Designing a minibinder against very short patch repair endonuclease

The target was very short patch repair endonuclease from Bacteroidota, possibly a single domain of it.

Target sequence: MGNIKGVHTAPELLVRKYLFKYGFRFSLHRKNLPGTPDIVLSKYKAVIFVSGCFWHGHIGCIKSALPKTRVEFWETKIFRNKERDNLNMRKLEKLGWKVIVIFQCELKKKDLDQTMGSVIERIVSK

Starting binder: SRLRRIIRILRRRIRRLERWADRKLEEYENSGSSGEEDEERKRKIREYHRLRIRLSIARHRLAQ

Here is the predicted structure of the unmutated complex.
């Protein structure tokens, strides 16, 4: 098996391209931060997670709708994922990191500028 | 019209800068660098945003 190019989901790549065009520096390879954030901006002590709406239970999002069979199984699985996300967020916050979560549905073309404007504002503020 | 021509020119220049930025980001990520600040990048990013502002103004005028 040849070298695997960095696995860059289209949503992650979209976020990185946006940040790069705004002059941000960031790291993709943060080894031991809780939850393994997708993007790390050390200058601002900020991390970004680009999260799938289904697996992370994005409230109010149609893409987070559960399958109609085995509902209790899926509810438990999504609940455990959300608990893990919250634990990782708290660990990162205890280490002084700002934690920013972008759900993939928020990166649609029509919403991209508004979403990233809000994200950038959070990066550079408290 | 003149305004539509200006819009086409601005879009072409913006696309060239976006392609440059994409190539630069890929080079950066492939090298494994943590990222560095350089004057060429700063100039290109400033030009990119200036052109985006000009395009926004031109599109607004066209819609009126």
């Amino acid at each position: 098996m040849g070298n695997i190019k960095g696995v860059h989901t289209a949503p992650e790549l979209l976020v990185r391209k946006y940040l790069f065009k705004y002059g941000f520096r960031f790291s993709l390879h943060r080894k031991n931060l809780p939850g393994t954030p997708d993007i790390v901006l050390s200058k601002y002590k900020a991390v970004i997670f680009v999260s799938g709406c289904f697996w992370h239970g994005h409230i109010g999002c149609i893409k987070s709708a559960l399958p109609k069979t085995r509902v209790e199984f899926w509810e438990t699985k999504i609940f455990r994922n959300k608990e893990r996300d919250n634990l990782n967020m708290r660990k990162l916050e205890k280490l002084g990191w700002k934690v920013i979560v972008i759900f993939q549905c928020e990166l649609k073309k029509k919403d991209l500028d508004q979403t990233m404007g809000s994200v950038i504002e959070r990066i550079v503020s408290k | 019209s003149r305004l539509r021509r200006i819009i086409r020119i601005l879009r072409r220049r913006i696309r060239r800068l976006e392609r440059w930025a994409d190539r630069k980001l890929e080079e950066y990520e492939n090298s494994g660098s943590s990222g560095e600040e350089d004057e060429e990048r700063k100039r290109k990013i400033r030009e990119y945003h200036r052109l985006r502002i000009r395009l926004s103004i031109a599109r607004h005028r066209l819609a009126q």

Every structure and outcome here was predicted by computer, and none was measured at the bench.

The first mutant combined Asp22→Tyr, Tyr28→Trp and Arg41→Leu in the binder. Asp22 had formed a salt bridge with target Lys17, while Tyr28 and Arg41 had hydrogen-bonded to the target backbone, at Phe26 and at Phe20 and Phe24 respectively. Predicted binding was greatly reduced, and the starting design remained the baseline. No reliable pose emerged, but leucine cannot make arginine's hydrogen bonds and tyrosine lacks aspartate's charge, so lost polar contacts may have been responsible.

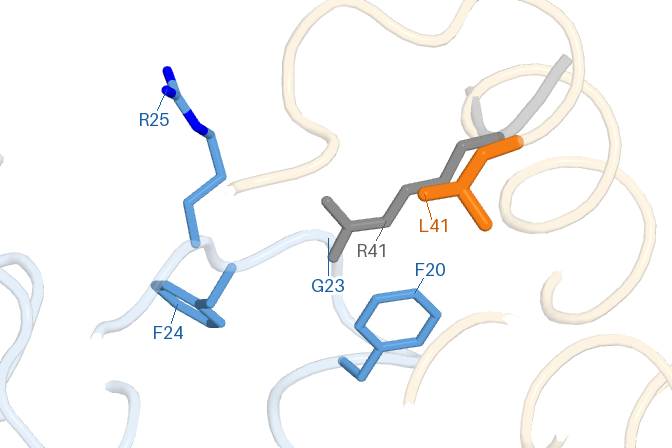
Arg41→Leu overlaid on the baseline pose near target Phe20 and Phe24, with the old side chain gray, the new one orange and target residues blue. In every panel, a dashed line is a polar contact in that particular model; some don't hold up in repeat predictions, and the text doesn't count them.

The second mutant paired Asp22→Phe, at the salt bridge to target Lys17, with Tyr48→Thr, where a ring on the binder's second helix had rested against target Lys21. Predicted affinity fell sharply, and the binder could not be placed with confidence. Threonine may have been too short to reach the lysine, or the aspartate's charge may have been missed.

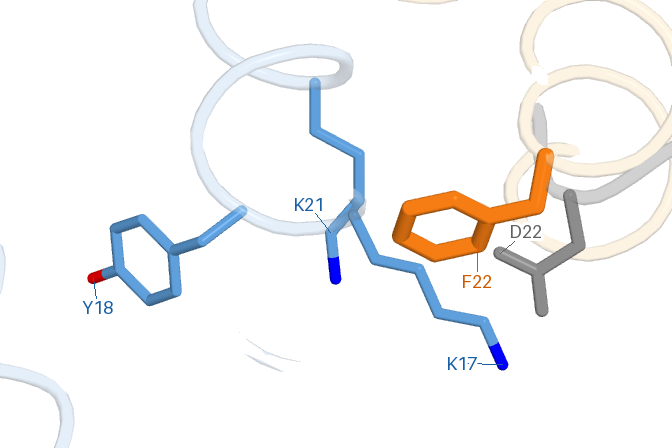
Asp22→Phe overlaid on the baseline pose near target Lys17 and Lys21.

Glu36→Arg and Tyr48→Trp came next. Glu36, in the loop between the binder's helices, had only grazed target Arg25, and Tyr48 had lain against target Lys21. The pair was predicted to be harmful, leaving the pose uncertain. One arginine may have repelled the other, or tryptophan may have fitted poorly.

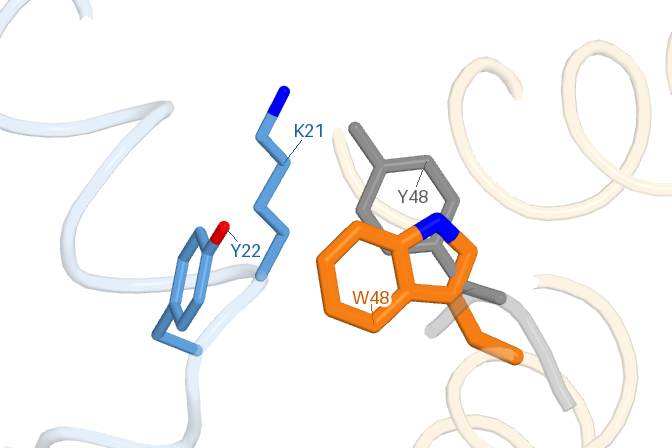
Tyr48→Trp beside target Lys21 and Tyr22.

The fourth mutant carried Leu25→Ile and Ile45→Leu. Leu25, on the binder's first helix, had nestled among target Arg16, Lys17, Phe20 and Phe26, while Ile45 on the second had covered target Gly23. These replacements were expected to reduce affinity severely, and gave no dependable pose. Isoleucine branches closer to the backbone than leucine, so shape may have mattered even with size and hydrophobicity preserved.

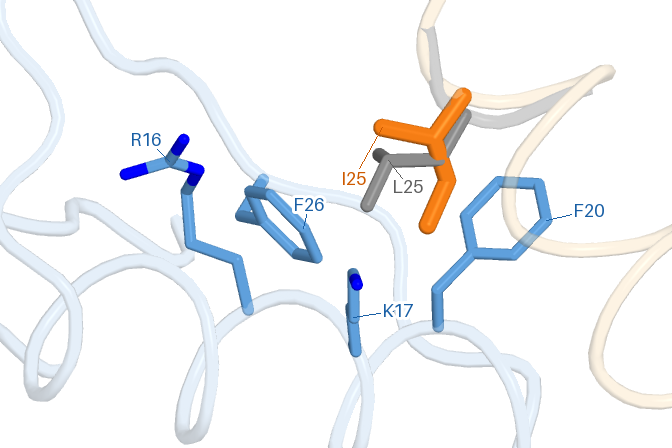
Leu25→Ile overlaid on the baseline pose among target Arg16, Lys17, Phe20 and Phe26.

Leu25→Asp altered the same site, together with Glu29→Gln, where the glutamate had touched target Leu28 and formed a salt bridge with target Arg16. Predicted binding was much reduced, with no settled pose. Burying a charge against phenylalanines is usually costly, which may explain the result, although the salt bridge was also removed.

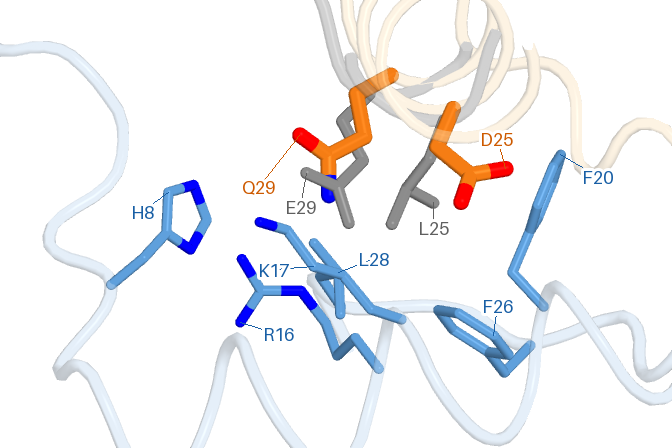
Leu25→Asp and Glu29→Gln overlaid on the baseline pose near target Arg16, Phe20, Phe26 and Leu28.

The sixth mutant joined Gly35→Ser to Ile45→Leu. The backbone of Gly35, in the binder's loop, had hydrogen-bonded to target Arg25, and Ile45 had sat over target Gly23. Predicted binding was essentially unchanged, and the baseline was retained. Ser35 made no lasting contact, but binder Ser33 took up a hydrogen bond to target Arg25. Leu45 leaned on target Lys21, which lost its salt bridge to binder Glu18. Gains and losses appeared to cancel. Leucine's tolerance here suggested that Leu25→Ile had been the fourth mutant's main problem.

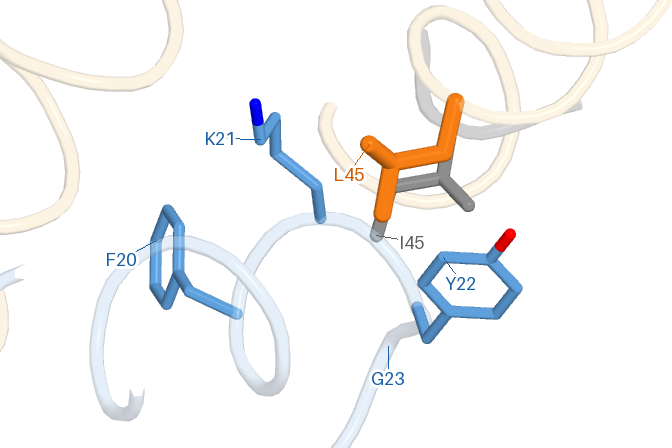
Ile45→Leu near target Lys21, Tyr22 and Gly23.

Next, Glu29→Tyr replaced the partner of target Arg16, and Glu37→Gln changed a loop residue that had brushed target Arg25. Predicted affinity fell steeply. With no trustworthy pose, the cause was unclear, though both replacements removed negative charge near target arginines.

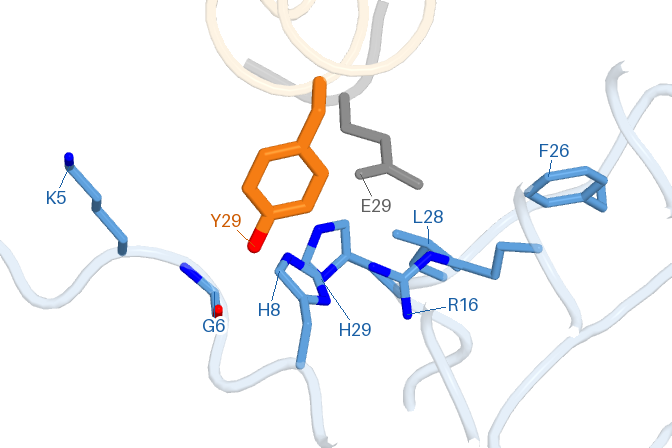
Glu29→Tyr overlaid on the baseline pose near target His8, Arg16 and Leu28.

The eighth mutant combined Glu29→Gln, again at the salt bridge to target Arg16, with Arg52→Gln, on the second helix just within reach of target Asp113. This was expected to reduce affinity, and the pose was unresolved. Glutamine keeps hydrogen-bonding groups but has no charge, so attraction at either site may have weakened.

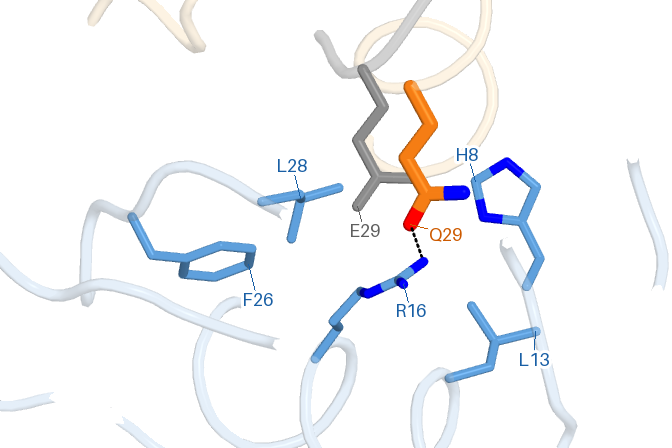
Glu29→Gln near target His8, Arg16 and Leu28.

Gly35→Trp and Arg41→Tyr followed. Gly35 had offered its backbone to target Arg25, and Arg41 had bonded to the backbone of target Phe20 and Phe24. The combination was predicted to be very harmful, and no convincing pose was found. A bulky tryptophan could have crowded or reshaped the loop, but neither replacement was tested alone.

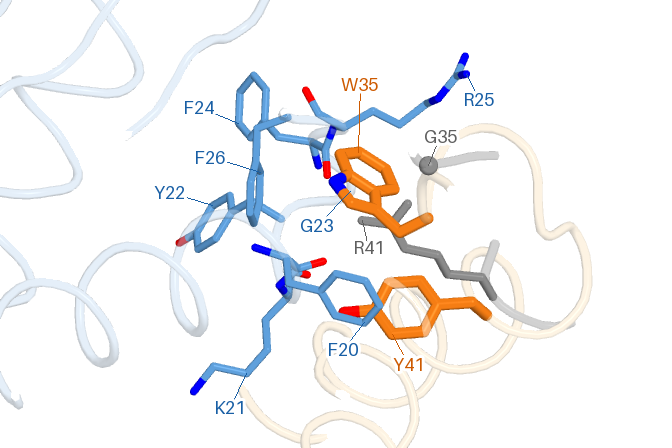
Arg41→Tyr and Gly35→Trp overlaid on the baseline pose near target Phe20, Phe24 and Arg25.

The tenth mutant carried Ala21→Phe and Ile45→Val. Ala21, on the binder's first helix, had touched target Phe20, and Ile45 had covered target Gly23. Predicted binding was improved, and this mutant became the baseline. Binder Phe21 lay against both Phe20 and Lys21 of the target, and Val45 met target Tyr22 as well as Gly23, although binder His49 lost a hydrogen bond to the backbone of target Lys21. The ring probably buried more nonpolar surface, and the smaller valine may have allowed a closer fit.

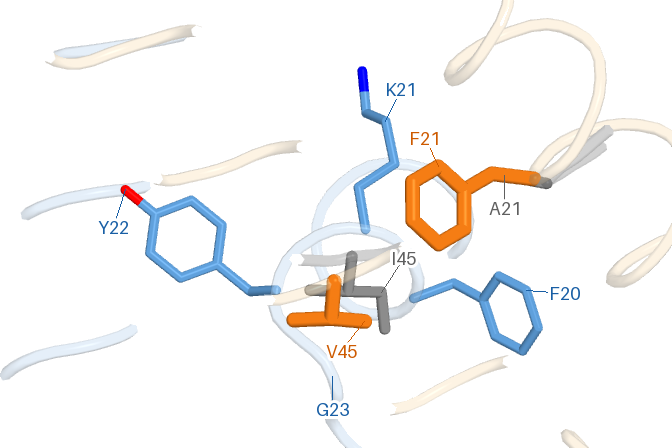
Ile45→Val and Ala21→Phe beside target Phe20, Lys21, Tyr22 and Gly23.

On this baseline, Glu29→Tyr was paired with Arg52→Lys. Glu29 had kept its salt bridge to target Arg16, and Arg52 by now had one to target Asp113. Predicted affinity dropped a long way, without a reliable pose. Lysine preserves the charge, but it is shorter and lacks arginine's forked tip, so both bridges may have been lost together.

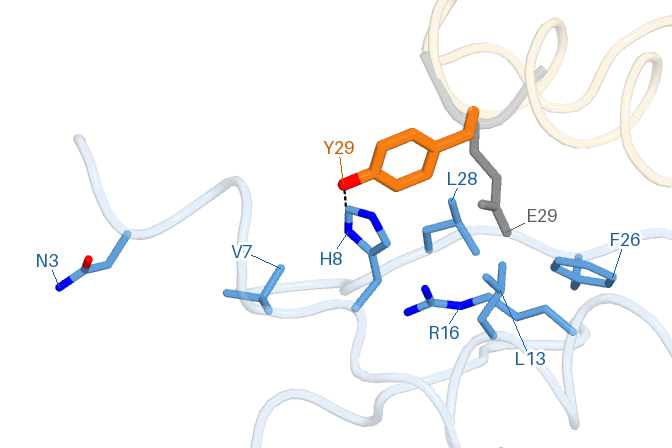
Glu29→Tyr near target His8, Arg16, Phe26 and Leu28.

The twelfth mutant introduced Glu37→Tyr, where the loop had rested on target Arg25, and Arg41→Val, at the hydrogen bonds to the backbone of target Phe20 and Phe24. Predicted binding was strongly reduced, and the binder's placement was uncertain. Valine, like leucine earlier, had no side-chain donor for that backbone, a plausible shared cause.

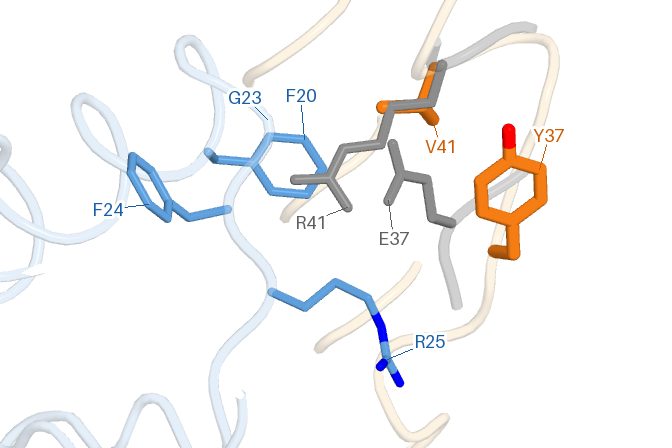
Arg41→Val and Glu37→Tyr overlaid on the baseline pose near target Phe20, Phe24 and Arg25.

Glu29→Tyr, Arg41→Tyr and His49→Arg were then made together. Glu29 had paired with target Arg16, Arg41 had held the backbone of target Phe20 and Phe24, and His49, on the second helix, had touched target Tyr22. Predicted affinity rose, and all three replacements entered the baseline. Binder Tyr29 rested on target Leu28 without the salt bridge. Tyr41 kept the backbone bond to target Phe20 and lay against target Arg25, while Arg49 added a bond to the backbone of target Tyr22. Both new tyrosines had appeared in mutants that fared poorly, so their effect evidently depended on the accompanying residues. The new backbone bond may have helped, but no single replacement could be credited.

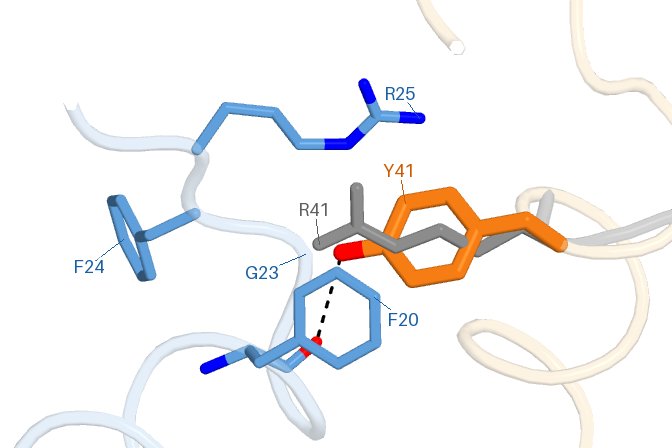
Arg41→Tyr among target Phe20, Gly23, Phe24 and Arg25.

The fourteenth mutant combined Val45→Tyr, where valine had fitted against target Tyr22 and Gly23, with Arg52→Lys, at the salt bridge to target Asp113. It was expected to reduce affinity greatly and yielded no credible pose. A site that had accepted isoleucine, leucine and valine may have lacked room for a ring, though Lys52 was again a suspect.

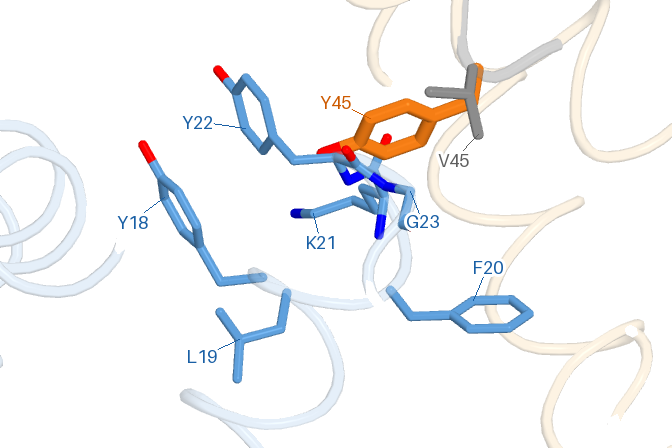
Val45→Tyr overlaid on the baseline pose near target Phe20, Tyr22 and Gly23.

Glu18→Ser and Arg50→Thr came next. Glu18, on the binder's first helix, had formed a salt bridge with target Lys21, whereas Arg50, on the second, had no persistent target contact. The pair was predicted to be helpful and was carried into the baseline. Ser18 hydrogen-bonded to target Lys21, and Thr50 stayed clear of the target. Elsewhere, binder Leu25 reached target Ile4, and binder Arg52 gained a hydrogen bond to target Tyr22. A slight resettling of the helices may have helped, but the contacts did not show which replacement mattered.

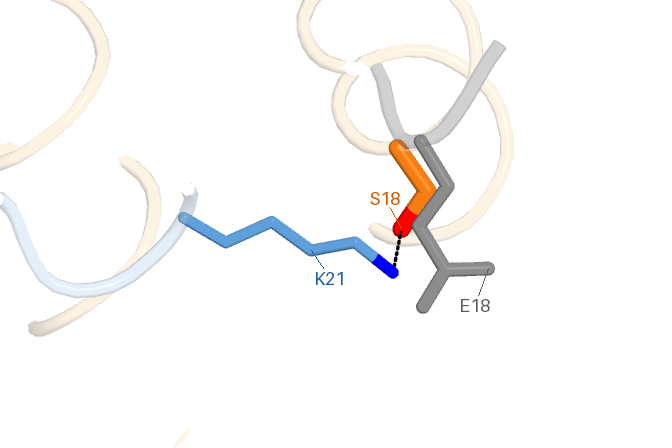
Glu18→Ser beside target Lys21.

The sixteenth mutant carried Glu36→Leu and Tyr41→His. Glu36 had skimmed target Arg25, while Tyr41 had bonded to the backbone of target Phe20 and lain against target Phe20, Gly23 and Arg25. Predicted binding was reduced, so neither replacement was kept. Leu36 reached target Phe20, His41 retained the backbone bond, and both hydrogen-bonded to target Arg25, the leucine through its backbone. However, binder Ser18, Leu25 and Tyr28 lost packing against target Lys21, Ile4 and Phe20 respectively. Those losses may have outweighed the gains, though the contacts did not clearly explain the result.

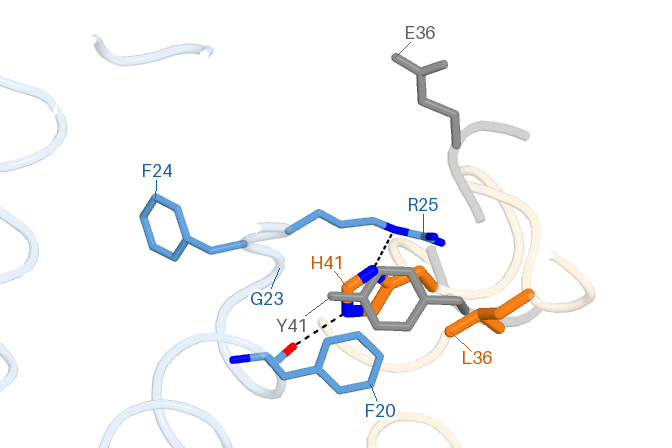
Tyr41→His and Glu36→Leu near target Phe20, Gly23 and Arg25.

The best design was therefore the fifteenth mutant, carrying Glu18→Ser, Ala21→Phe, Glu29→Tyr, Arg41→Tyr, Ile45→Val, His49→Arg and Arg50→Thr. Its interface was modelled with confidence, and its predicted binding was greatly improved over the start.

Final binder: SRLRRIIRILRRRIRRLSRWFDRKLEEYYNSGSSGEEDEEYKRKVREYRTLRIRLSIARHRLAQ

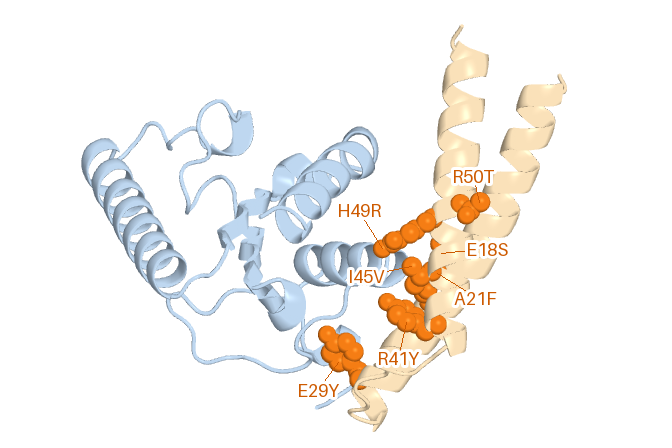
The final complex, with the target pale blue, the binder pale orange and side chains that differ from the start as orange spheres.

The predictions favored a binder that covered the target from Phe20 to Phe26, combining nonpolar packing with hydrogen bonds to exposed backbone. On the binder's first helix, they favored phenylalanine at 21 and leucine at 25 around target Phe20, a small polar residue at 18 for target Lys21, and retention of Asp22 and Tyr28. Tyrosine at 29, which finally hydrogen-bonded to target His8 and Arg16, was favored only alongside Tyr41 and Arg49. On the second helix, they favored a hydrogen-bond donor at 41, a compact aliphatic residue at 45 over target Gly23, tyrosine at 48, and arginines at 49 and 52 for target Tyr22 and Asp113.

The predictions disfavored binders with isoleucine or aspartate at 25, rings at 22, 35 or 45, aliphatic residues at 41, or substitutes for Tyr48 and Arg52. Because every mutant changed more than one residue, these preferences remained inferences from combinations.